# Variants of a minibinder against a Bacteroidota plasmid stabilization protein

The target is a plasmid stabilization protein from Bacteroidota, or possibly one domain of it.

Target sequence: MQIEVYSSFVRDSKKLPATIKVDIAEAISLMQTAKTFSDIPRVKAMQGGKKAKNAYRMRIADYRICFFFRNENIELVRVLPRKEVYKVFP

Starting binder sequence: DEVEEFLESLAEALFRELRRRGNSPEVRAKVAKLEREAEKIYEKIKSGGEVSDEDMEEAFESAAEEVGDEVDEMLYMALFNIFRIFFRAARKQQ

Structure prediction before any mutation:
């Protein structure tokens, strides 16, 4: 899978603990090597109608990688504590 | 740029974890060798040098073979894939 990294994702990542950064790197590797979208583990679709179209989250400990999957590409948008996701993403 | 800084931060976290999981002088020496090889690739990309996907695969596969089963293969693959993203981002800005 092709991956695009948004500036917002970079900003979220700067303040994260080293152990979470390792988990993020492993998650990115899983996304890149997956042959189909359904092969990516720990992913759930976001709820919310049209705004949530193509919007997903992947569980990383107490954080979530928030991304769009469209045009066969993964677009990394945010990485947030699980309690913050529904407030901001999509 | 922001993406480059992000990828560097991920690579640093991965090498720190690899060193932490190493519990013998031999494993630590193999991880240090892997880190030196990754630094060479990183410097080449930063200087605008040509690094093909094949060259990158060979470098990381060779380093992984050197370390063997003593360190988490998932961490090696994560490093490889982070450098692939970095290389694509650097070329896109050219």
């Amino acid at each position: 899978m092709q991956i695009e990294v948004y500036s917002s994702f970079v900003r979220d990542s700067k303040k994260l603990p080293a152990t979470i950064k390792v988990d993020i790197a492993e998650a990115i590797s899983l996304m890149q090597t997956a042959k189909t979208f359904s092969d990516i583990p720990r992913v759930k679709a976001m709820q919310g109608g049209k705004k949530a179209k193509n919007a997903y989250r992947m569980r990383i400990a107490d954080y979530r990688i928030c991304f769009f999957f469209r045009n066969e590409n993964i677009e990394l948008v945010r990485v947030l504590p699980r309690k913050e996701v529904y407030k901001v993403f999509p | 740029d922001e993406v480059e800084e992000f990828l560097e931060s991920l690579a640093e976290a991965l090498f720190r974890e690899l060193r932490r999981r190493g519990n013998s002088p031999e494993v630590r020496a193999k991880v240090a060798k892997l880190e030196r090889e990754a630094e060479k690739i990183y410097e080449k990309i930063k200087s605008g040098g040509e690094v093909s996907d094949e060259d990158m695969e060979e470098a990381f596969e060779s380093a992984a073979e050197e370390v063997g089963d003593e360190v988490d293969e998932m961490l090696y693959m994560a490093l490889f894939n982070i450098f692939r993203i970095f290389f694509r981002a650097a070329r896109k800005q050219q």

All structures and effects on binding are computed predictions, presumably reasonable guesses but not measurements.

## Asparagine 81 to isoleucine

Changing asparagine 81 to isoleucine, in binder helix 4, is predicted to destabilize the complex relative to the starting design. Asn81 lies against target Ser29 and hydrogen bonds to it, whereas the variant cannot be placed reliably on the target. Isoleucine has no polar group to offer the serine hydroxyl, which may explain the loss.

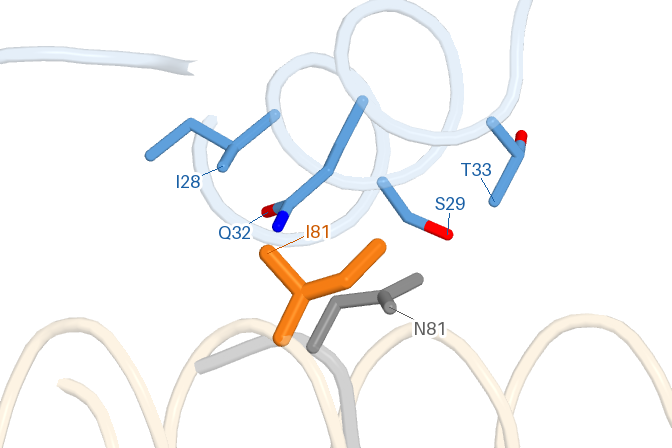
Asparagine 81 to isoleucine, with the old side chain in gray, the new one in orange, and target Ile28, Ser29, Gln32 and Thr33 in blue. Throughout, dashed lines are the polar contacts of just the one model drawn; the description keeps to bonds found in a majority of the models.

## Alanine 78 to leucine

A variant with alanine 78 to leucine, also in helix 4, ranks lower than the starting design. The Ala78 methyl group rests against target Ala25 and Glu26, and with leucine there is no dependable binding arrangement. The helices probably approach too closely here for a larger side chain.

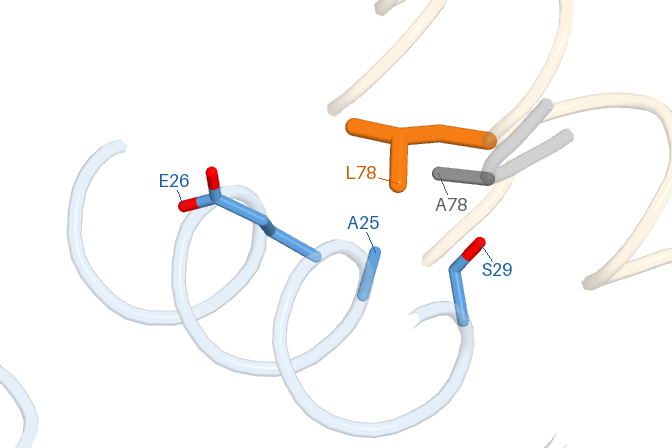
Alanine 78 to leucine, beside target Ala25, Glu26 and Ser29.

## Glutamate 2 to lysine and methionine 77 to isoleucine

Together, glutamate 2 to lysine in helix 1 and methionine 77 to isoleucine in helix 4 are predicted to be harmful. Glu2 hydrogen bonds to target Ser7, while Met77 only grazes target Ser29; the variant's contacts are uncertain. Replacing a hydrogen bond acceptor with a positive amine is a plausible cause, but the changes cannot be separated.

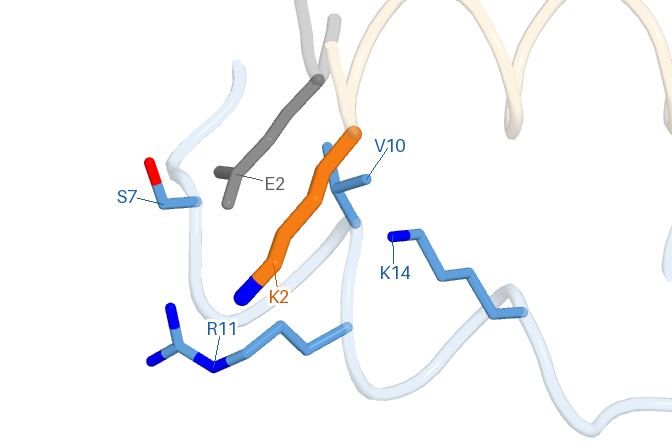
Glutamate 2 to lysine, overlaid on the earlier complex near target Ser7, Val10, Arg11 and Lys14.

## Methionine 77 to alanine and isoleucine 85 to leucine

With methionine 77 to alanine and isoleucine 85 to leucine, both in helix 4, the binder is predicted to bind far better, and it replaces the starting design as the running best. Ala77, like methionine, only brushes target Ser29. Leu85 keeps isoleucine's contact with target Gln32 and also reaches Ile3 on a target strand, suggesting that its shape extends the hydrophobic interface.

Elsewhere, binder Glu2 settles against target Ser7 and binder Asn81 gains a backbone hydrogen bond with target Gln32, while binder Ser9 loses its hydrogen bond to target Lys21. Neither change can be credited alone.

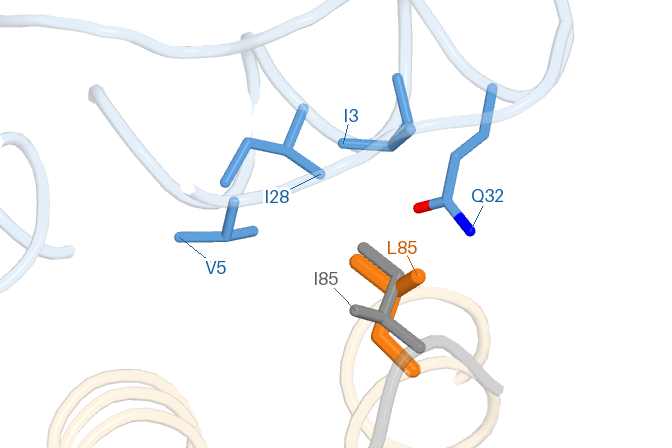
Isoleucine 85 to leucine, with target Ile3, Val5, Ile28 and Gln32.

## Asparagine 81 to leucine

The change of asparagine 81 to leucine ranks lower than the running best. Asn81 contacts and hydrogen bonds with target Ser29 and Gln32, whereas Leu81 merely skims target Ala25. Binder Ser9 regains its bond to target Lys21, but binder Arg88 loses its bond to target Gln2. Both hydrophobic replacements at position 81 fare worse, so the polar amide appears to matter.

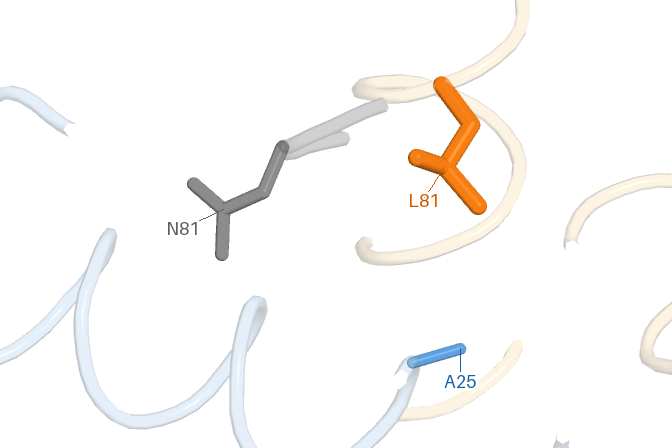
Asparagine 81 to leucine near target Ala25, with the earlier binder superimposed on the variant.

## Leucine 10 to phenylalanine

In helix 1, leucine 10 to phenylalanine is predicted to destabilize the complex greatly. Phe10 retains leucine's contacts with target Lys21, Ile24 and Ala25 and adds target Ser13. Binder Glu5 gains a salt bridge to target Lys14, binder Ser9 a hydrogen bond to target Lys21, and binder Leu14 contact with target Val22.

However, binder Glu2 lets go of target Ser7, and binder Phe6 of target Val5. The bulky ring may shift helix 1, trading contacts near its start for less useful ones.

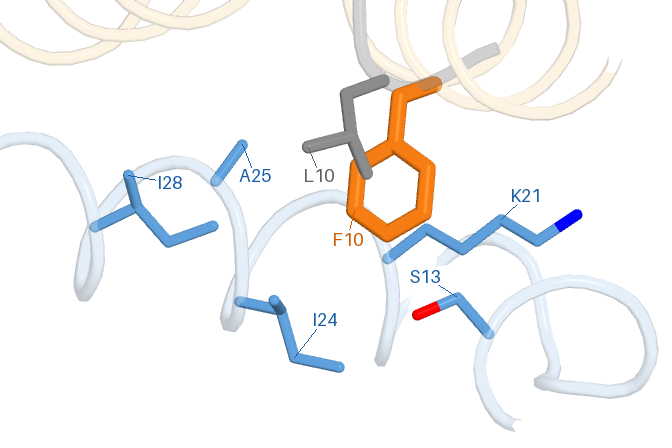
Leucine 10 to phenylalanine, among target Ser13, Lys21, Ile24, Ala25 and Ile28.

## Valine 3 to proline, serine 9 to lysine and leucine 10 to proline

A variant combining valine 3 to proline, serine 9 to lysine and leucine 10 to proline ranks far lower. In the running best, Val3 lightly touches target Val5 and Val10, Ser9 grazes target Lys21, and Leu10 sits against the target helix. The variant has no trustworthy placement. Proline lacks a backbone amide hydrogen and probably disrupts helix 1, especially at position 10, while lysine may repel target Lys21.

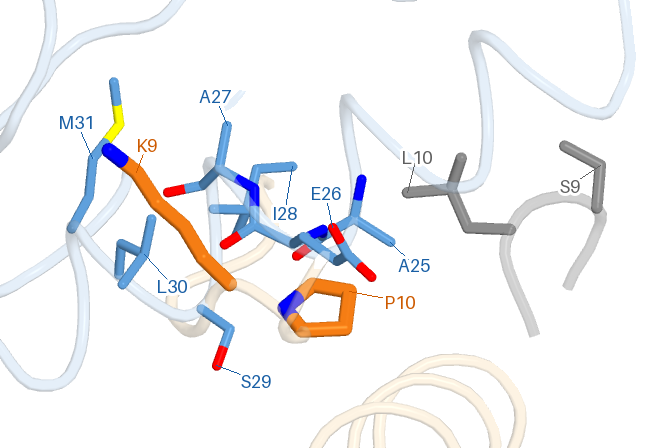
Leucine 10 to proline and serine 9 to lysine, overlaid on the earlier complex with target residues Ala25 through Met31.

## Phenylalanine 6 to methionine and isoleucine 82 to proline

Pairing phenylalanine 6 to methionine in helix 1 with isoleucine 82 to proline in helix 4 is predicted to be very harmful. Phe6 nestles among target Val5, Phe9, Val10 and Ser13, and Ile82 lies against target Ala25 and Ile28. How the variant would sit is unresolved. Loss of the aromatic ring, distortion of helix 4, or both could undermine this largely hydrophobic region.

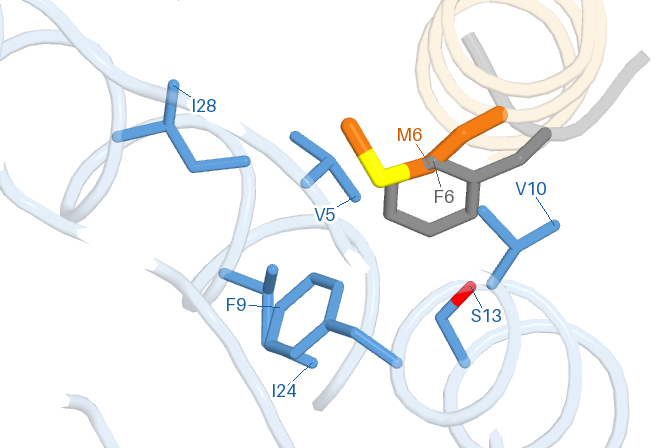
Phenylalanine 6 to methionine, with target Val5, Phe9, Val10, Ser13, Ile24 and Ile28.

## Leucine 10 to isoleucine

With leucine 10 to isoleucine, the binder is predicted to bind worse. Ile10 still meets target Lys21 and Ala25 but no longer reaches Ile24. Binder Phe6, Ser9 and Leu14 gain interactions with target Ile28, Lys21 and Val22, respectively, while binder Asn81 loses its backbone hydrogen bond with target Gln32. Taken with the phenylalanine result, this suggests that the site prefers leucine's shape, beyond simple hydrophobicity.

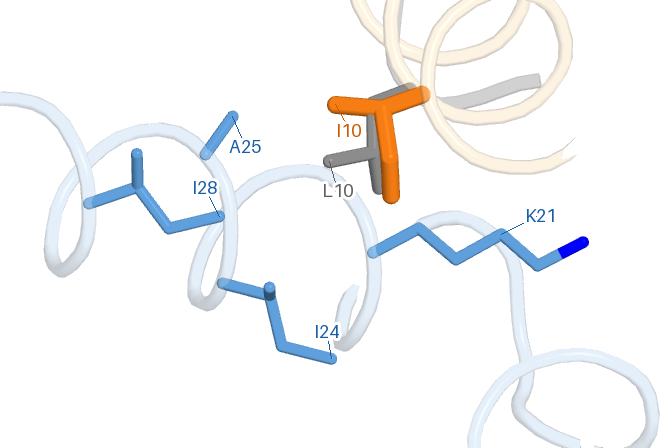
Leucine 10 to isoleucine, beside target Lys21, Ile24, Ala25 and Ile28.

## Valine 67 to isoleucine

Changing valine 67 to isoleucine, in a binder loop, is predicted to stabilize the complex, and this variant becomes the running best. Neither residue has a consistent contact with the target. Binder Leu14 gains contact with target Val22, and binder Glu2 loses contact with target Val10. The larger side chain may adjust the binder's internal packing, but the contacts give no direct explanation.

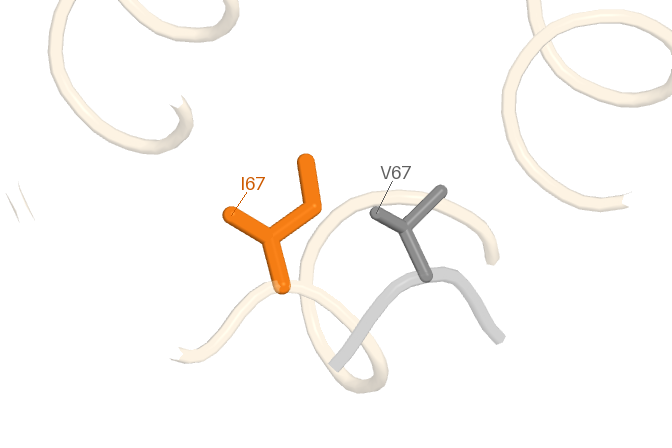
Valine 67 to isoleucine, with the earlier binder superimposed and no target residue close enough to draw.

## Serine 9 to glutamate

The helix 1 change serine 9 to glutamate ranks lower. Ser9 has only a faint contact with target Lys21, whereas Glu9 forms a salt bridge with it. Meanwhile, neighboring binder Leu10 loses its packing against target Ile24. The charge pair, which must compete with water, may be worth less than that hydrophobic contact.

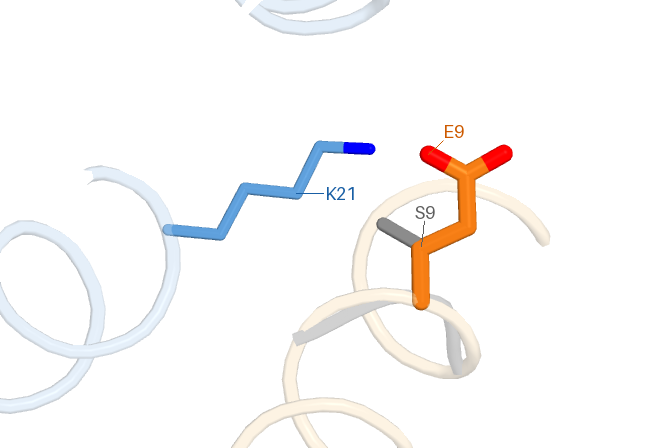
Serine 9 to glutamate, beside target Lys21.

## Serine 24 to threonine

In a binder loop, serine 24 to threonine is predicted to be harmless, ranking about level with the running best, which is retained. Neither side chain steadily engages the target, consistent with a conservative exchange away from the interface. Binder Leu85 loses contact with target Gln32 at no evident cost.

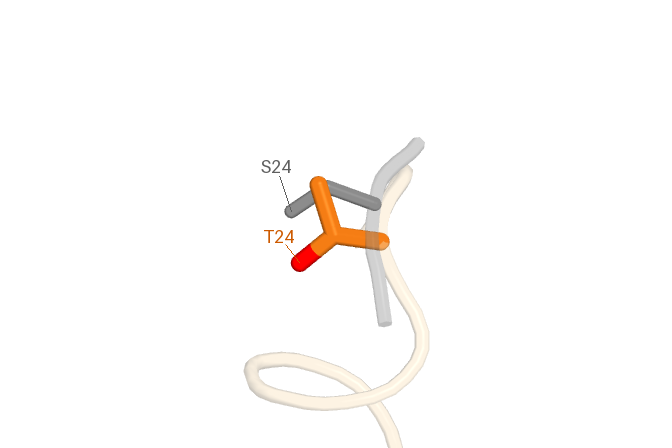
Serine 24 to threonine, with no target residue near enough to show.

## Glutamate 70 to histidine and aspartate 72 to serine

The loop changes glutamate 70 to histidine and aspartate 72 to serine are together predicted to destabilize the complex. Neither position holds a lasting target contact before or after, so the contacts do not explain the result. Removing negative charge could affect the loop's conformation or longer-range electrostatics.

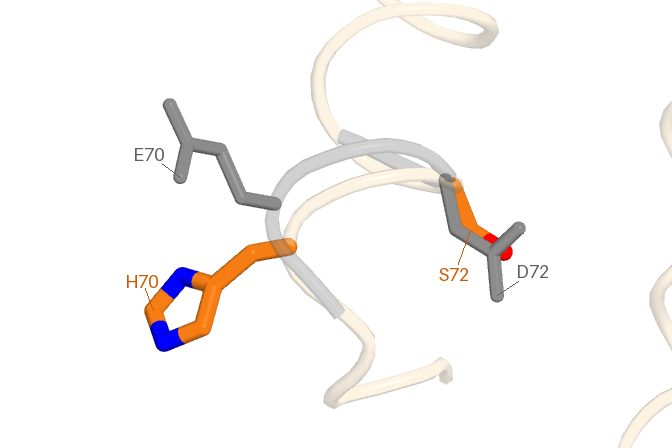
Glutamate 70 to histidine and aspartate 72 to serine, with no target residue in drawing range.

## Leucine 75 to tryptophan, isoleucine 82 to valine and arginine 84 to tyrosine

A binder carrying leucine 75 to tryptophan, isoleucine 82 to valine and arginine 84 to tyrosine, all in helix 4, is predicted to bind far worse. Leu75 and Arg84 only brush target Val22 and Gln32, respectively, while Ile82 presses against target Ala25 and Ile28. No reliable arrangement emerges for the variant. Valine may underfill the hydrophobic contact, or the aromatic rings may crowd its edges.

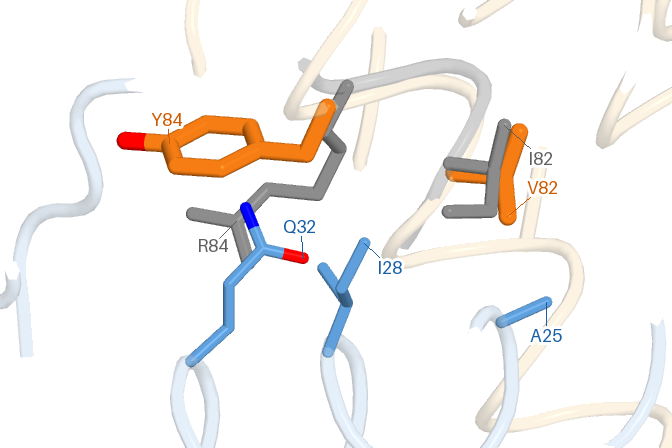
Isoleucine 82 to valine and arginine 84 to tyrosine, with target Ala25, Ile28 and Gln32.

## Leucine 75 to methionine and arginine 84 to leucine

The combination of leucine 75 to methionine and arginine 84 to leucine ranks far lower. Met75 makes fuller contact with target Val22, but Leu84 gives up arginine's light touch on target Gln32. Binder Leu85 also separates from target Ile3, and binder Arg88 loses its hydrogen bond to target Gln2. Loosening this end of helix 4 probably outweighs the added packing, though either change could be responsible.

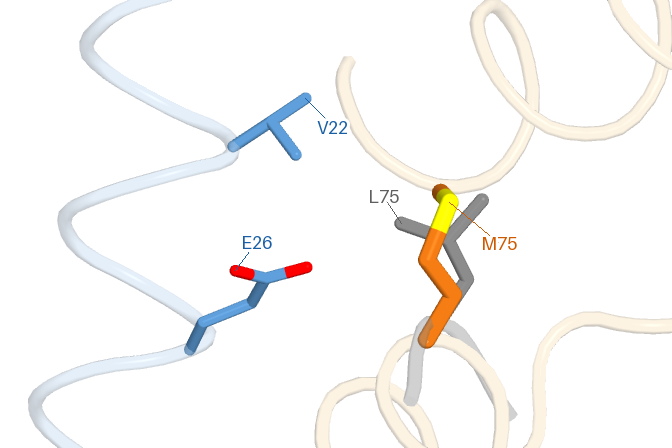
Leucine 75 to methionine, near target Val22 and Glu26.

## Serine 9 to aspartate

Changing serine 9 to aspartate is predicted to be harmful. Like serine, Asp9 scarcely reaches target Lys21. On helix 4, binder Ile82 loses contact with target Ile28, and binder Arg88 loses its hydrogen bond to target Gln2. Both acidic replacements at position 9 thus cost contacts elsewhere, suggesting that a carboxylate here disturbs how the binder sits.

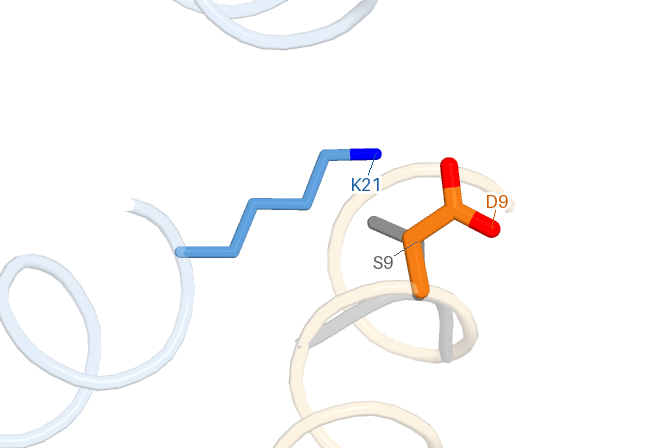
Serine 9 to aspartate, beside target Lys21.

## Tyrosine 42 to methionine, glycine 68 to valine and arginine 91 to lysine

A variant with tyrosine 42 to methionine in helix 2, glycine 68 to valine in a loop and arginine 91 to lysine in helix 4 ranks higher and becomes the running best. None of these positions consistently touches the target in either design, leaving the gain unexplained by contacts. Altered internal packing or a less flexible loop is possible, but no single change is isolated.

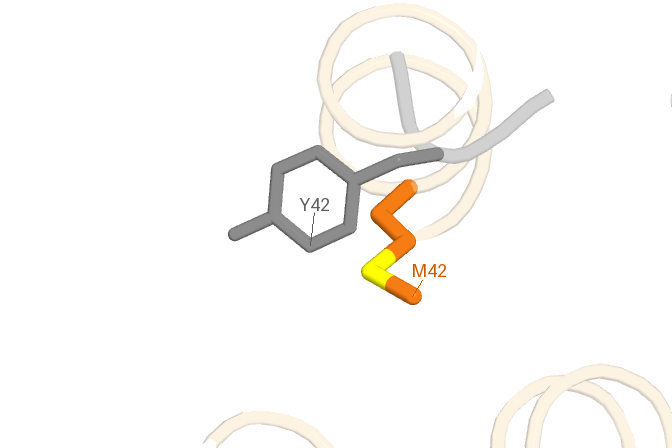
Tyrosine 42 to methionine, with no target residue close enough to appear.

## The resulting design

This last variant is the overall best and is predicted to bind far better than the starting design. It carries tyrosine 42 to methionine, valine 67 to isoleucine, glycine 68 to valine, methionine 77 to alanine, isoleucine 85 to leucine and arginine 91 to lysine.

Final binder sequence: DEVEEFLESLAEALFRELRRRGNSPEVRAKVAKLEREAEKIMEKIKSGGEVSDEDMEEAFESAAEEIVDEVDEMLYAALFNIFRLFFRAAKKQQ

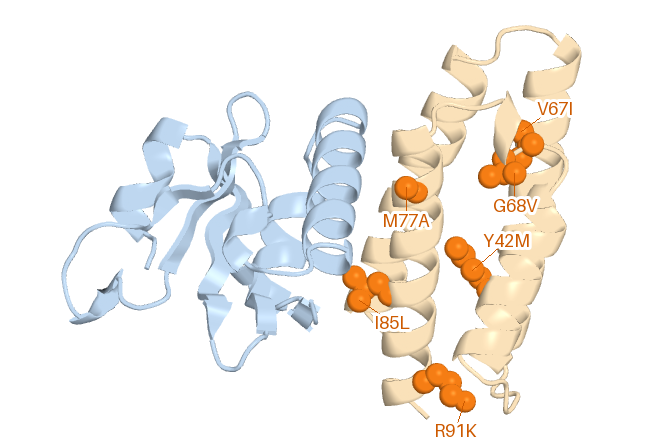
The whole final complex, with the target in pale blue, the binder in pale orange and side chains that differ from the start as orange spheres.

## What the target wants from a binder

The predictions favor a hydrophobic face on binder helices 1 and 4, bordered by hydrogen bonds. On helix 1, aromatic Phe6 fits among target Val5, Phe9, Val10 and Ser13, with binder Val3 also against target Val5. Binder Leu10 and Leu14 cover target Lys21, Val22 and Ala25, and leucine is preferred at position 10 over isoleucine or phenylalanine. Binder Glu2 supplies a hydrogen bond acceptor for target Ser7.

On helix 4, the favored arrangement places Leu75 and a small Ala78 against target Glu26, hydrophobic Ile82 against target Ala25 and Ile28, and Leu85 against target Ile3. Binder Asn81 offers a polar side chain to target Ser29 and shares a backbone hydrogen bond with target Gln32, while binder Arg88 hydrogen bonds to target Gln2.

The predictions disfavor bulk at binder position 78, hydrophobic residues at 81 and acidic residues at 9. Prolines in the interface helices, lysine at position 2 and replacements of Leu75 and Arg84 also look unfavorable, though only from combined changes. Overall, the predictions favor preserving the fit of both helices over adding a local contact at its expense, and they leave room for gains from positions away from the interface.